Client: My target is a plasmid stabilization system protein from Planctomycetota: MKIHIKKSARKELMKLPDNILIKTFKTILSLSDNPYPGGFDKVEGKDNQLRLWIDKNYRILYGINSNKDRLDIVAIRHKSEKIYK

My starting binder is a nanobody, numbered sequentially rather than by an antibody scheme: QVQLQESGGGLVQAGGSLRLSCTVSGRTLSDYALGWFRQAAGKGREFVAAMFSGVSRPYHTDSVKGRFTISKDSAKNTMYLQMNSLKPEDTAVYYCAHLDFDFTTDGIDITANWGQGTQVTVSS

Backbone model:
């Protein structure tokens, strides 16, 4: 499956601490094999938007395109605080 | 287009060592991520270890940390997994994976390629 990191998520990726960055790439590799791993959740009110914990404090938001041949990484976000505007 | 070929699996006694190899063809090892996954019978595929271009050190999952070491030889386009102090719970089919990164104006496109797998069996 093809994976695309959207421009907005690229900025978030570049700001991650190294230990979280490594876990993020581990998660991306896992999603390329199985986009519906244990612990995934659907984002309420958004079609084809899914989320998954990559650490106890961080979540990855992703979606699968309508052709089901691409997975888009939409955001990488801290769980409890809005660090971005 | 990119092809991965694993080798080095087999049967080994608990406490023993194996070295897995994954040769990448059709691409160089300079700007990508390489990793190992494993799948035990009746289970899903699990992450084992990875190396990423531009990251200072490899990452290993906790259950293999200190026992397994991922490395690469860029001249041979080959990734390795050195597995020491093997345990019966390490028994699985081991797969190498390659992430190819393409930086575009609207993001990063990632293509994942998988090897066919190599069986590792650790007897007690």
């Amino acid at each position: 499956m093809k994976i695309h990191i959207k421009k907005s998520a690229r900025k978030e990726l570049m700001k991650l601490p190294d230990n979280i960055l490594i876990k993020t790439f581990k998660t991306i590799l896992s999603l390329s094999d199985n986009p519906y791993p244990g612990g995934f959740d659907k984002v309420e009110g958004k079609d084809n938007q899914l989320r998954l914990w990559i650490d106890k404090n961080y979540r990855i938001l992703y979606g699968i395109n309508s052709n089901k041949d691409r997975l888009d990484i939409v955001a990488i976000r801290h769980k409890s605080e809005k660090i971005y505007k | 287009q990119v092809q991965l070929q694993e080798s080095g699996g087999g049967l080994v006694q608990a406490g023993g060592s194996l070295r897995l190899s994954c040769t990448v063809s059709g691409r160089t090892l300079s700007d990508y991520a390489l990793g190992w996954f494993r799948q035990a019978a009746g289970k899903g595929r699990e992450f084992v270890a990875a190396m990423f271009s531009g990251v200072s050190r490899p990452y290993h999952t906790d259950s293999v940390k200190g026992r397994f070491t991922i490395s690469k030889d860029s001249a041979k386009n080959t990734m390795y997994l050195q597995m020491n102090s093997l345990k019966p719970e390490d028994t699985a089919v081991y797969y190498c994976a390659h992430l190819d990164f393409d930086f575009t104006t609207d993001g990063i496109d990632i293509t994942a390629n998988w090897g066919q797998g190599t069986q590792v069996t650790v007897s007690s």

What does the site look like?

Consultant: It combines a target strand, K2 to I5, with helices carrying hydrophobic I22, F25, I28 and L29 among charged residues such as R10 and D18. All structures and binding effects here are computed, not measured.

Client: The first trial makes F52T, L99S, F101M and D106G. Binder F52 and F101 rest on target F25, L99 meets target L29, and D106 makes backbone hydrogen bonds with target H4 and K7. What happens to binding?

Consultant: It is predicted to suffer, so the start remains the running best. No reliable pose emerges. Shrinking hydrophobic side chains while loosening the backbone with glycine may remove too much support.

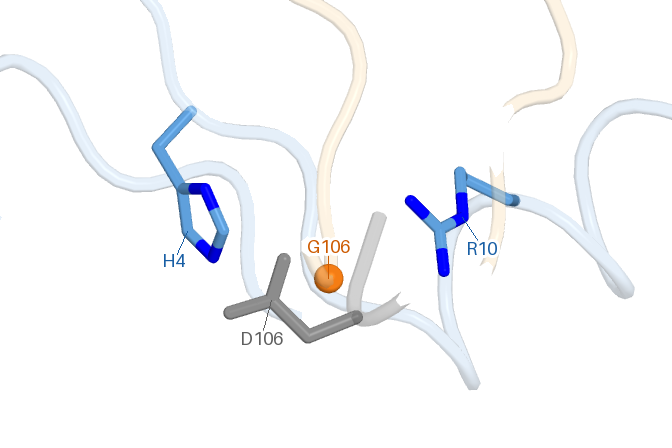
D106G is shown near target H4 and R10, with the old side chain gray, the new one orange and target residues blue. These views use one predicted model apiece and draw its polar contacts as dashes; only those that persist from model to model count as bonds in the text.

Client: Are R57K and L99M expected to increase affinity? Binder R57 grazes target I22, and L99 lies against target L29.

Consultant: Yes, an increase is expected, and both enter the running best. K57 has no lasting contact, while M99 still meets target L29. Flexible methionine may fit that surface better, but the contacts don't explain the gain.

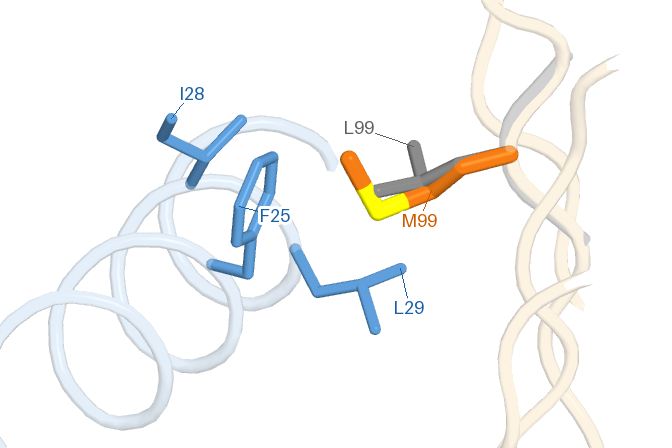
L99M is shown with target F25, I28 and L29.

Client: In what direction would Y59R and T104S move binding? Binder Y59 leans on target I22, and T104 has a backbone hydrogen bond to target R10.

Consultant: Downward, by prediction, so neither stays. R59 still reaches target I22, but S104 only brushes target R10. Either the lost bond or the lost aromatic ring could be responsible.

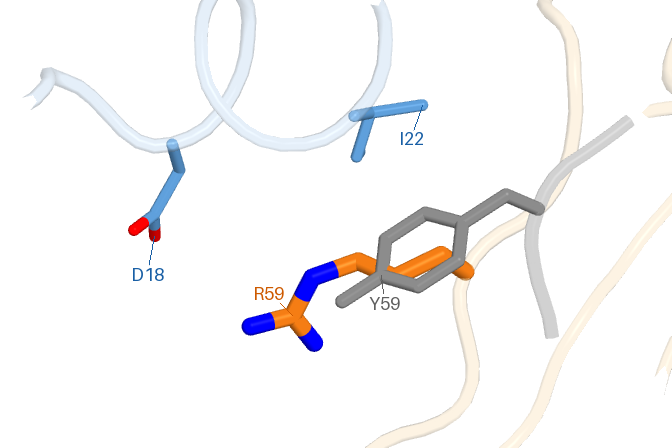
Y59R is shown with target D18 and I22.

Client: Is binding impaired by Y59F with D109V? Binder Y59 touches target I22, and D109 hydrogen-bonds to target H4.

Consultant: Yes, it is predicted to be impaired, and both are dropped. The pose is too uncertain to read, though valine's side chain cannot supply aspartate's hydrogen bond.

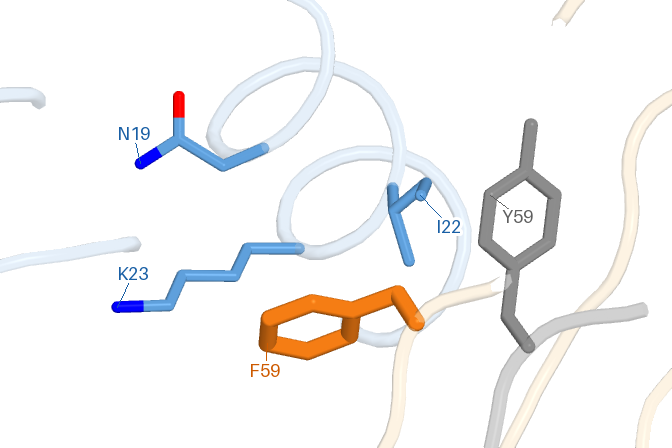
Y59F is shown with target N19, I22 and K23.

Client: Would ordering G54S, V55T, T105D and I108Y give me a better binder? Binder G54 and V55 lack steady contacts, and T105 grazes target K7. Binder I108 pairs backbones with target I5 and lies against I5 and R10.

Consultant: Yes, a better binder is predicted, and it becomes the running best. Y108 keeps those contacts and adds a backbone hydrogen bond to target H4. S54 skims target M14, D105 skims target K7, and T55 stays free.

The pose shifts: binder D31 forms a salt bridge with target R10, and binder A33 and F37 reach target F25, while binder F47, M99 and F101 each lose a helix contact. The larger ring may help reseat the nanobody, but no replacement earns sole credit.

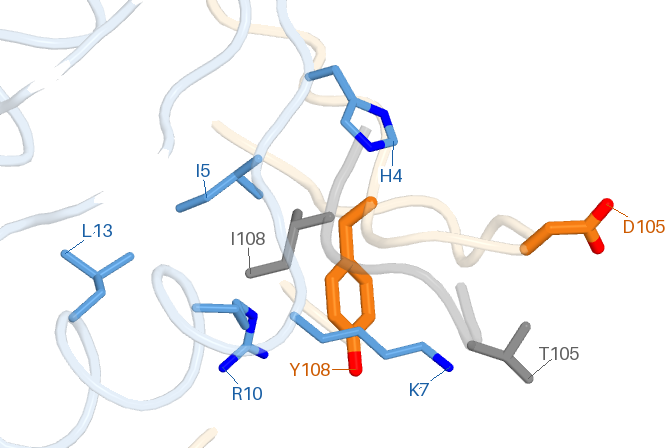
I108Y and T105D are shown with target H4, I5, K7, R10 and L13.

Client: Suppose someone swaps in I110D and N113L. Binder I110 pairs backbones with target I3 and nestles among I3, I5 and I28, while binder N113 grazes target L29. Is that an upgrade?

Consultant: No, a predicted downgrade, so neither is kept. L113 remains peripheral, and D110 touches only target K2, losing the backbone pairing. Binder R45 gains a salt bridge as D31 loses one. A carboxylate probably cannot settle in that hydrophobic patch, since shedding its water is costly.

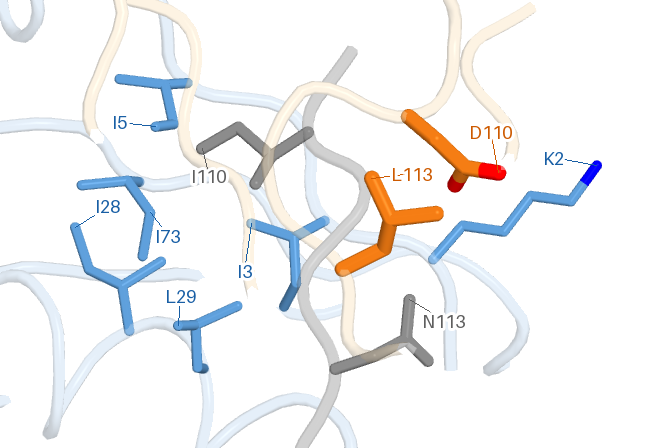
I110D and N113L are shown with target K2, I3, I5, I28, L29 and I73.

Client: Explain what Y59F and Y108L do. Binder Y59 now hydrogen-bonds to target D18 and rests on D18 and I22. Binder Y108 engages target H4, I5 and R10.

Consultant: They greatly impair modelled binding, and the running best stands. F59 keeps only target I22, and L108 loses the backbone bond to target H4. The missing hydroxyl plausibly costs the target D18 bond, while leucine may position the loop less well than a ring.

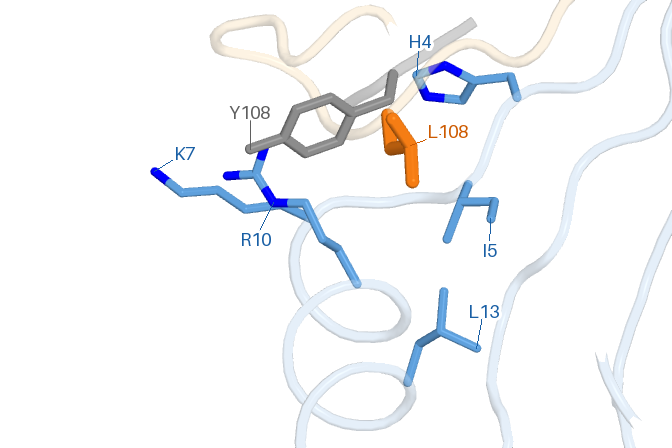
Y108L is shown with target H4, I5, K7, R10 and L13.

Client: Should S54A and F103Y increase affinity? Binder S54 brushes target M14, and F103 lies against target K7.

Consultant: Yes, an increase is expected, and both join the running best. A54 still only brushes target M14, and Y103 has no persistent contact, so the interface offers no clear explanation.

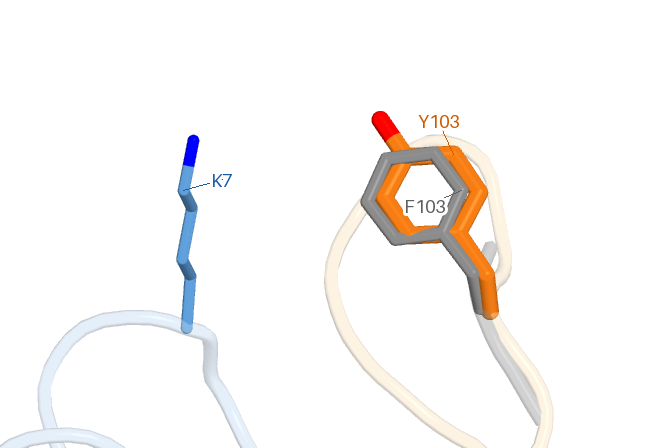
F103Y is shown with target K7.

Client: Which way would D109Y and I110L move binding? Binder D109 has a salt bridge to target K2 and a hydrogen bond to H4. Binder I110 sits among target I3, I5 and I28.

Consultant: Sharply downward in the prediction, so both are discarded. Y109 rests on target H4 without either polar bond. L110 keeps its backbone pairing but misses target I28, and binder F37 loses its helix contacts. Lost charge pairing and altered branching may both contribute.

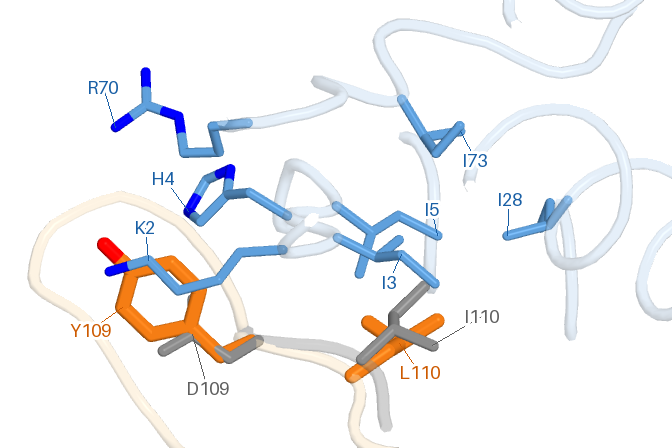
I110L and D109Y are shown with target K2, I3, H4, I5, I28, R70 and I73.

Client: Is binding impaired by pairing I110L with Y59G? Binder I110 starts in that same patch, and Y59 holds target D18 and I22.

Consultant: Yes, the predicted loss is large, and neither carries forward. G59 hardly reaches target I22, and L110 again misses target I28. That repetition suggests isoleucine's shape spans strand and helix better, although removing the tyrosine confounds the comparison.

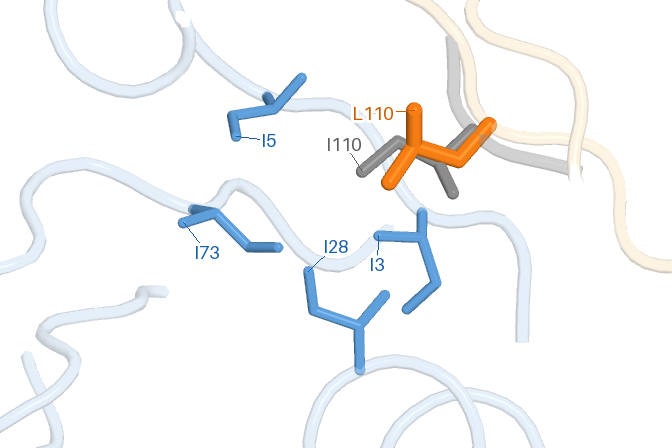
I110L is shown with target I3, I5, I28 and I73.

Client: Would ordering L34F, F52W, Y59F and D109K improve my binder? Binder L34 grazes target F25, and F52 covers target L21, I22 and F25. Y59 bonds to target D18, and D109 to target K2 and H4.

Consultant: No, a worse binder is predicted, so the running best holds. F34 stays marginal, W52 retains only target L21, and F59 loses its hydrogen bond. K109 touches target H4 without either polar bond, and its positive charge probably suits target K2 poorly.

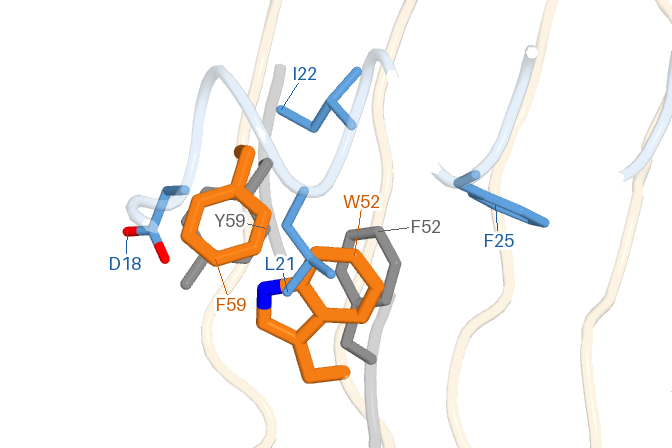
F52W and Y59F are shown with target D18, L21, I22 and F25.

Client: Suppose G35I, T104W, Y108H and I110Y go in. Binder G35 skims target F25, and T104 meets target H4. Y108 pairs with the target strand and hydrogen-bonds to target R10, while I110 contacts target I3, I5 and I28. An upgrade?

Consultant: No, a computed downgrade, and none stays. In a shifted pose, I35 meets target F25 and W104 meets target H4 and I5, but H108 and Y110 both lose their backbone pairing. Tyrosine may be too bulky at 110, and the added packing apparently cannot compensate.

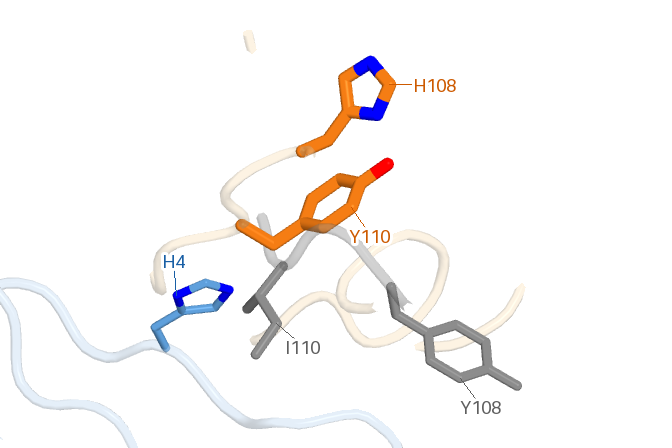
I110Y and Y108H are shown near target H4, with the old binder laid onto the new pose.

Client: What do L34M, A54S, D105S and Y108L do to binding? Binder L34 and A54 graze target F25 and M14 respectively, D105 has no stable partner, and Y108 contacts target H4, I5, K7 and R10.

Consultant: They are predicted to weaken it greatly, so all are dropped. M34 and S54 make no lasting contact, and S105 brushes target K7. L108 still pairs with target I5 but loses K7 and the hydrogen bonds to H4 and R10, which seems the likeliest cause.

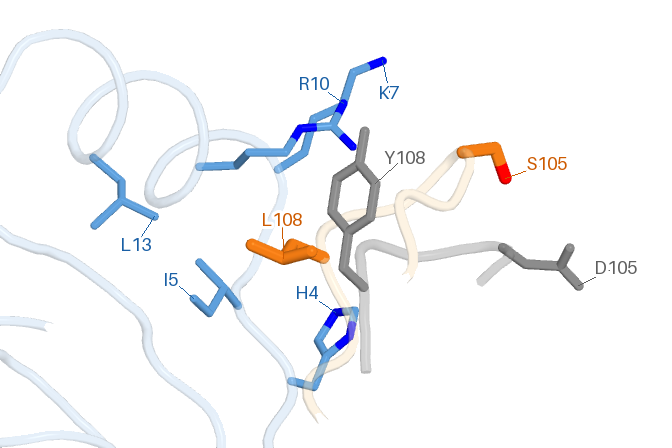
Y108L and D105S are shown with target H4, I5, K7, R10 and L13.

Client: Are P58F and Y59G expected to raise affinity? Binder P58 has no steady contact, while Y59 holds target D18 and I22.

Consultant: No, a decrease is expected, and neither is retained. Both new residues merely skim target I22. Binder K57 picks up target D18 and the L16 backbone, but that apparently cannot replace the tyrosine's ring and hydroxyl. Losing proline may also loosen the loop.

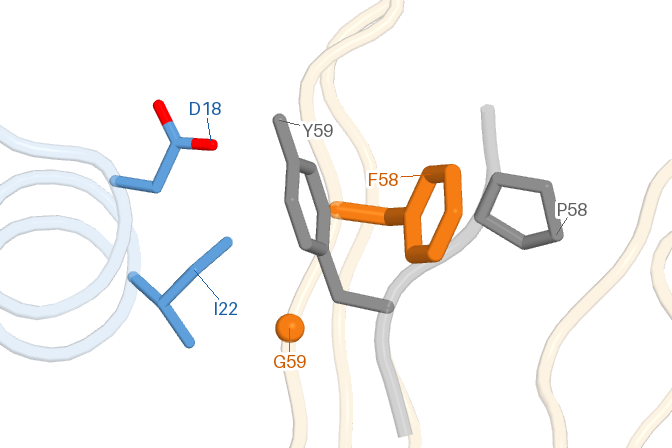
Y59G and P58F are shown with target D18 and I22.

Client: Where would L34M, A54G, T55G and Y108L take binding? Binder L34 and A54 lightly touch target F25 and M14, T55 is free, and Y108 engages target H4, I5, K7 and R10.

Consultant: Far downward, as modelled, leaving the running best unchanged. M34 and both glycines lack steady contacts, and L108 again loses the bonds to target H4 and R10. The pose shifts, taking binder A33 and F37 off target F25. Leucine is a recurring suspect, though the glycines may add unhelpful flexibility.

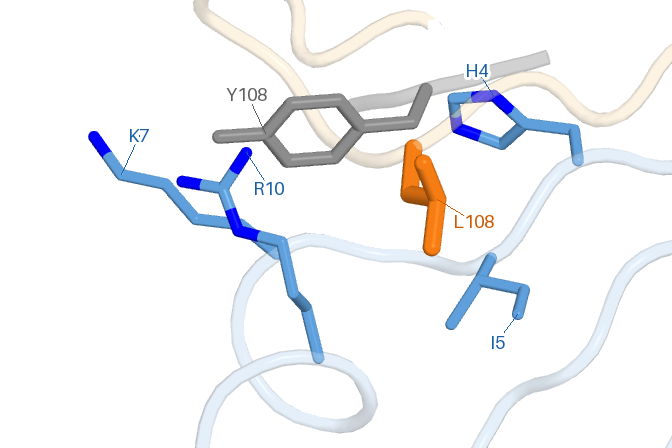
Y108L is shown with target H4, I5, K7 and R10.

Client: Is binding impaired by G35V and D106R? Binder G35 grazes target F25, while D106 hydrogen-bonds to target H4 and forms a salt bridge with target R70.

Consultant: Yes, severely in the prediction, so neither is kept. R106 retains only the backbone bond to target H4. V35 reaches target F25, but binder F37 loses it. Arginine likely repels target R70, and valine may crowd the neighboring packing.

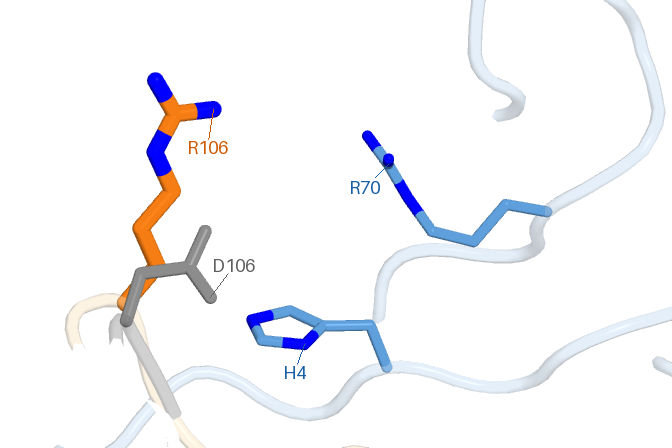
D106R is shown with target H4 and R70.

Client: Which design is best overall?

Consultant: The one from the S54A and F103Y trial, predicted to bind far better than the start, with moderate confidence in its interface. Relative to the start, it carries G54A, V55T, R57K, L99M, F103Y, T105D and I108Y: QVQLQESGGGLVQAGGSLRLSCTVSGRTLSDYALGWFRQAAGKGREFVAAMFSATSKPYHTDSVKGRFTISKDSAKNTMYLQMNSLKPEDTAVYYCAHMDFDYTDDGYDITANWGQGTQVTVSS

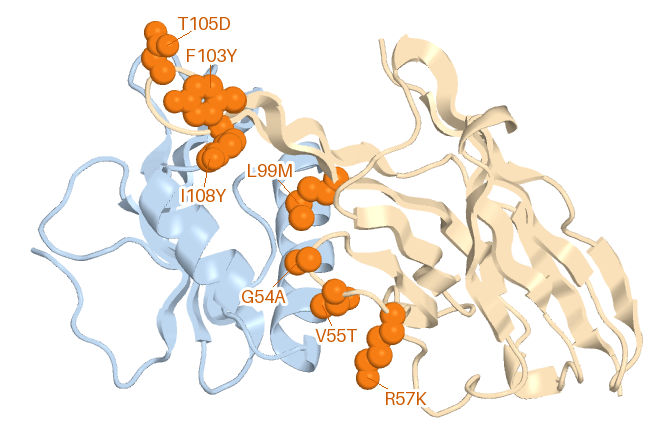
The final complex is shown with the target pale blue, the binder pale orange and side chains that differ from the start as orange spheres.

Client: What does this target want from a binder?

Consultant: The predictions favor a CDR3 loop that pairs with the target strand, with tyrosine at 108 against target I5 and R10, and isoleucine at 110 reaching target I28. They also favor aspartates at binder 106 and 109, facing target R70 and K2 and both bonding to target H4.

Over the helices, they favor hydrophobic cover of target F25 by binder F37, F52 and M99, with binder F101 on target L13 and Y59 offering a ring to target I22 and a hydrogen bond to target D18.

Because replacements come in groups, individual preferences remain inferences. Still, the predictions argue against leucine at binder 108 or 110, charge or bulk at 110, losing either aspartate, enlarging G35, or giving up the tyrosine at 59.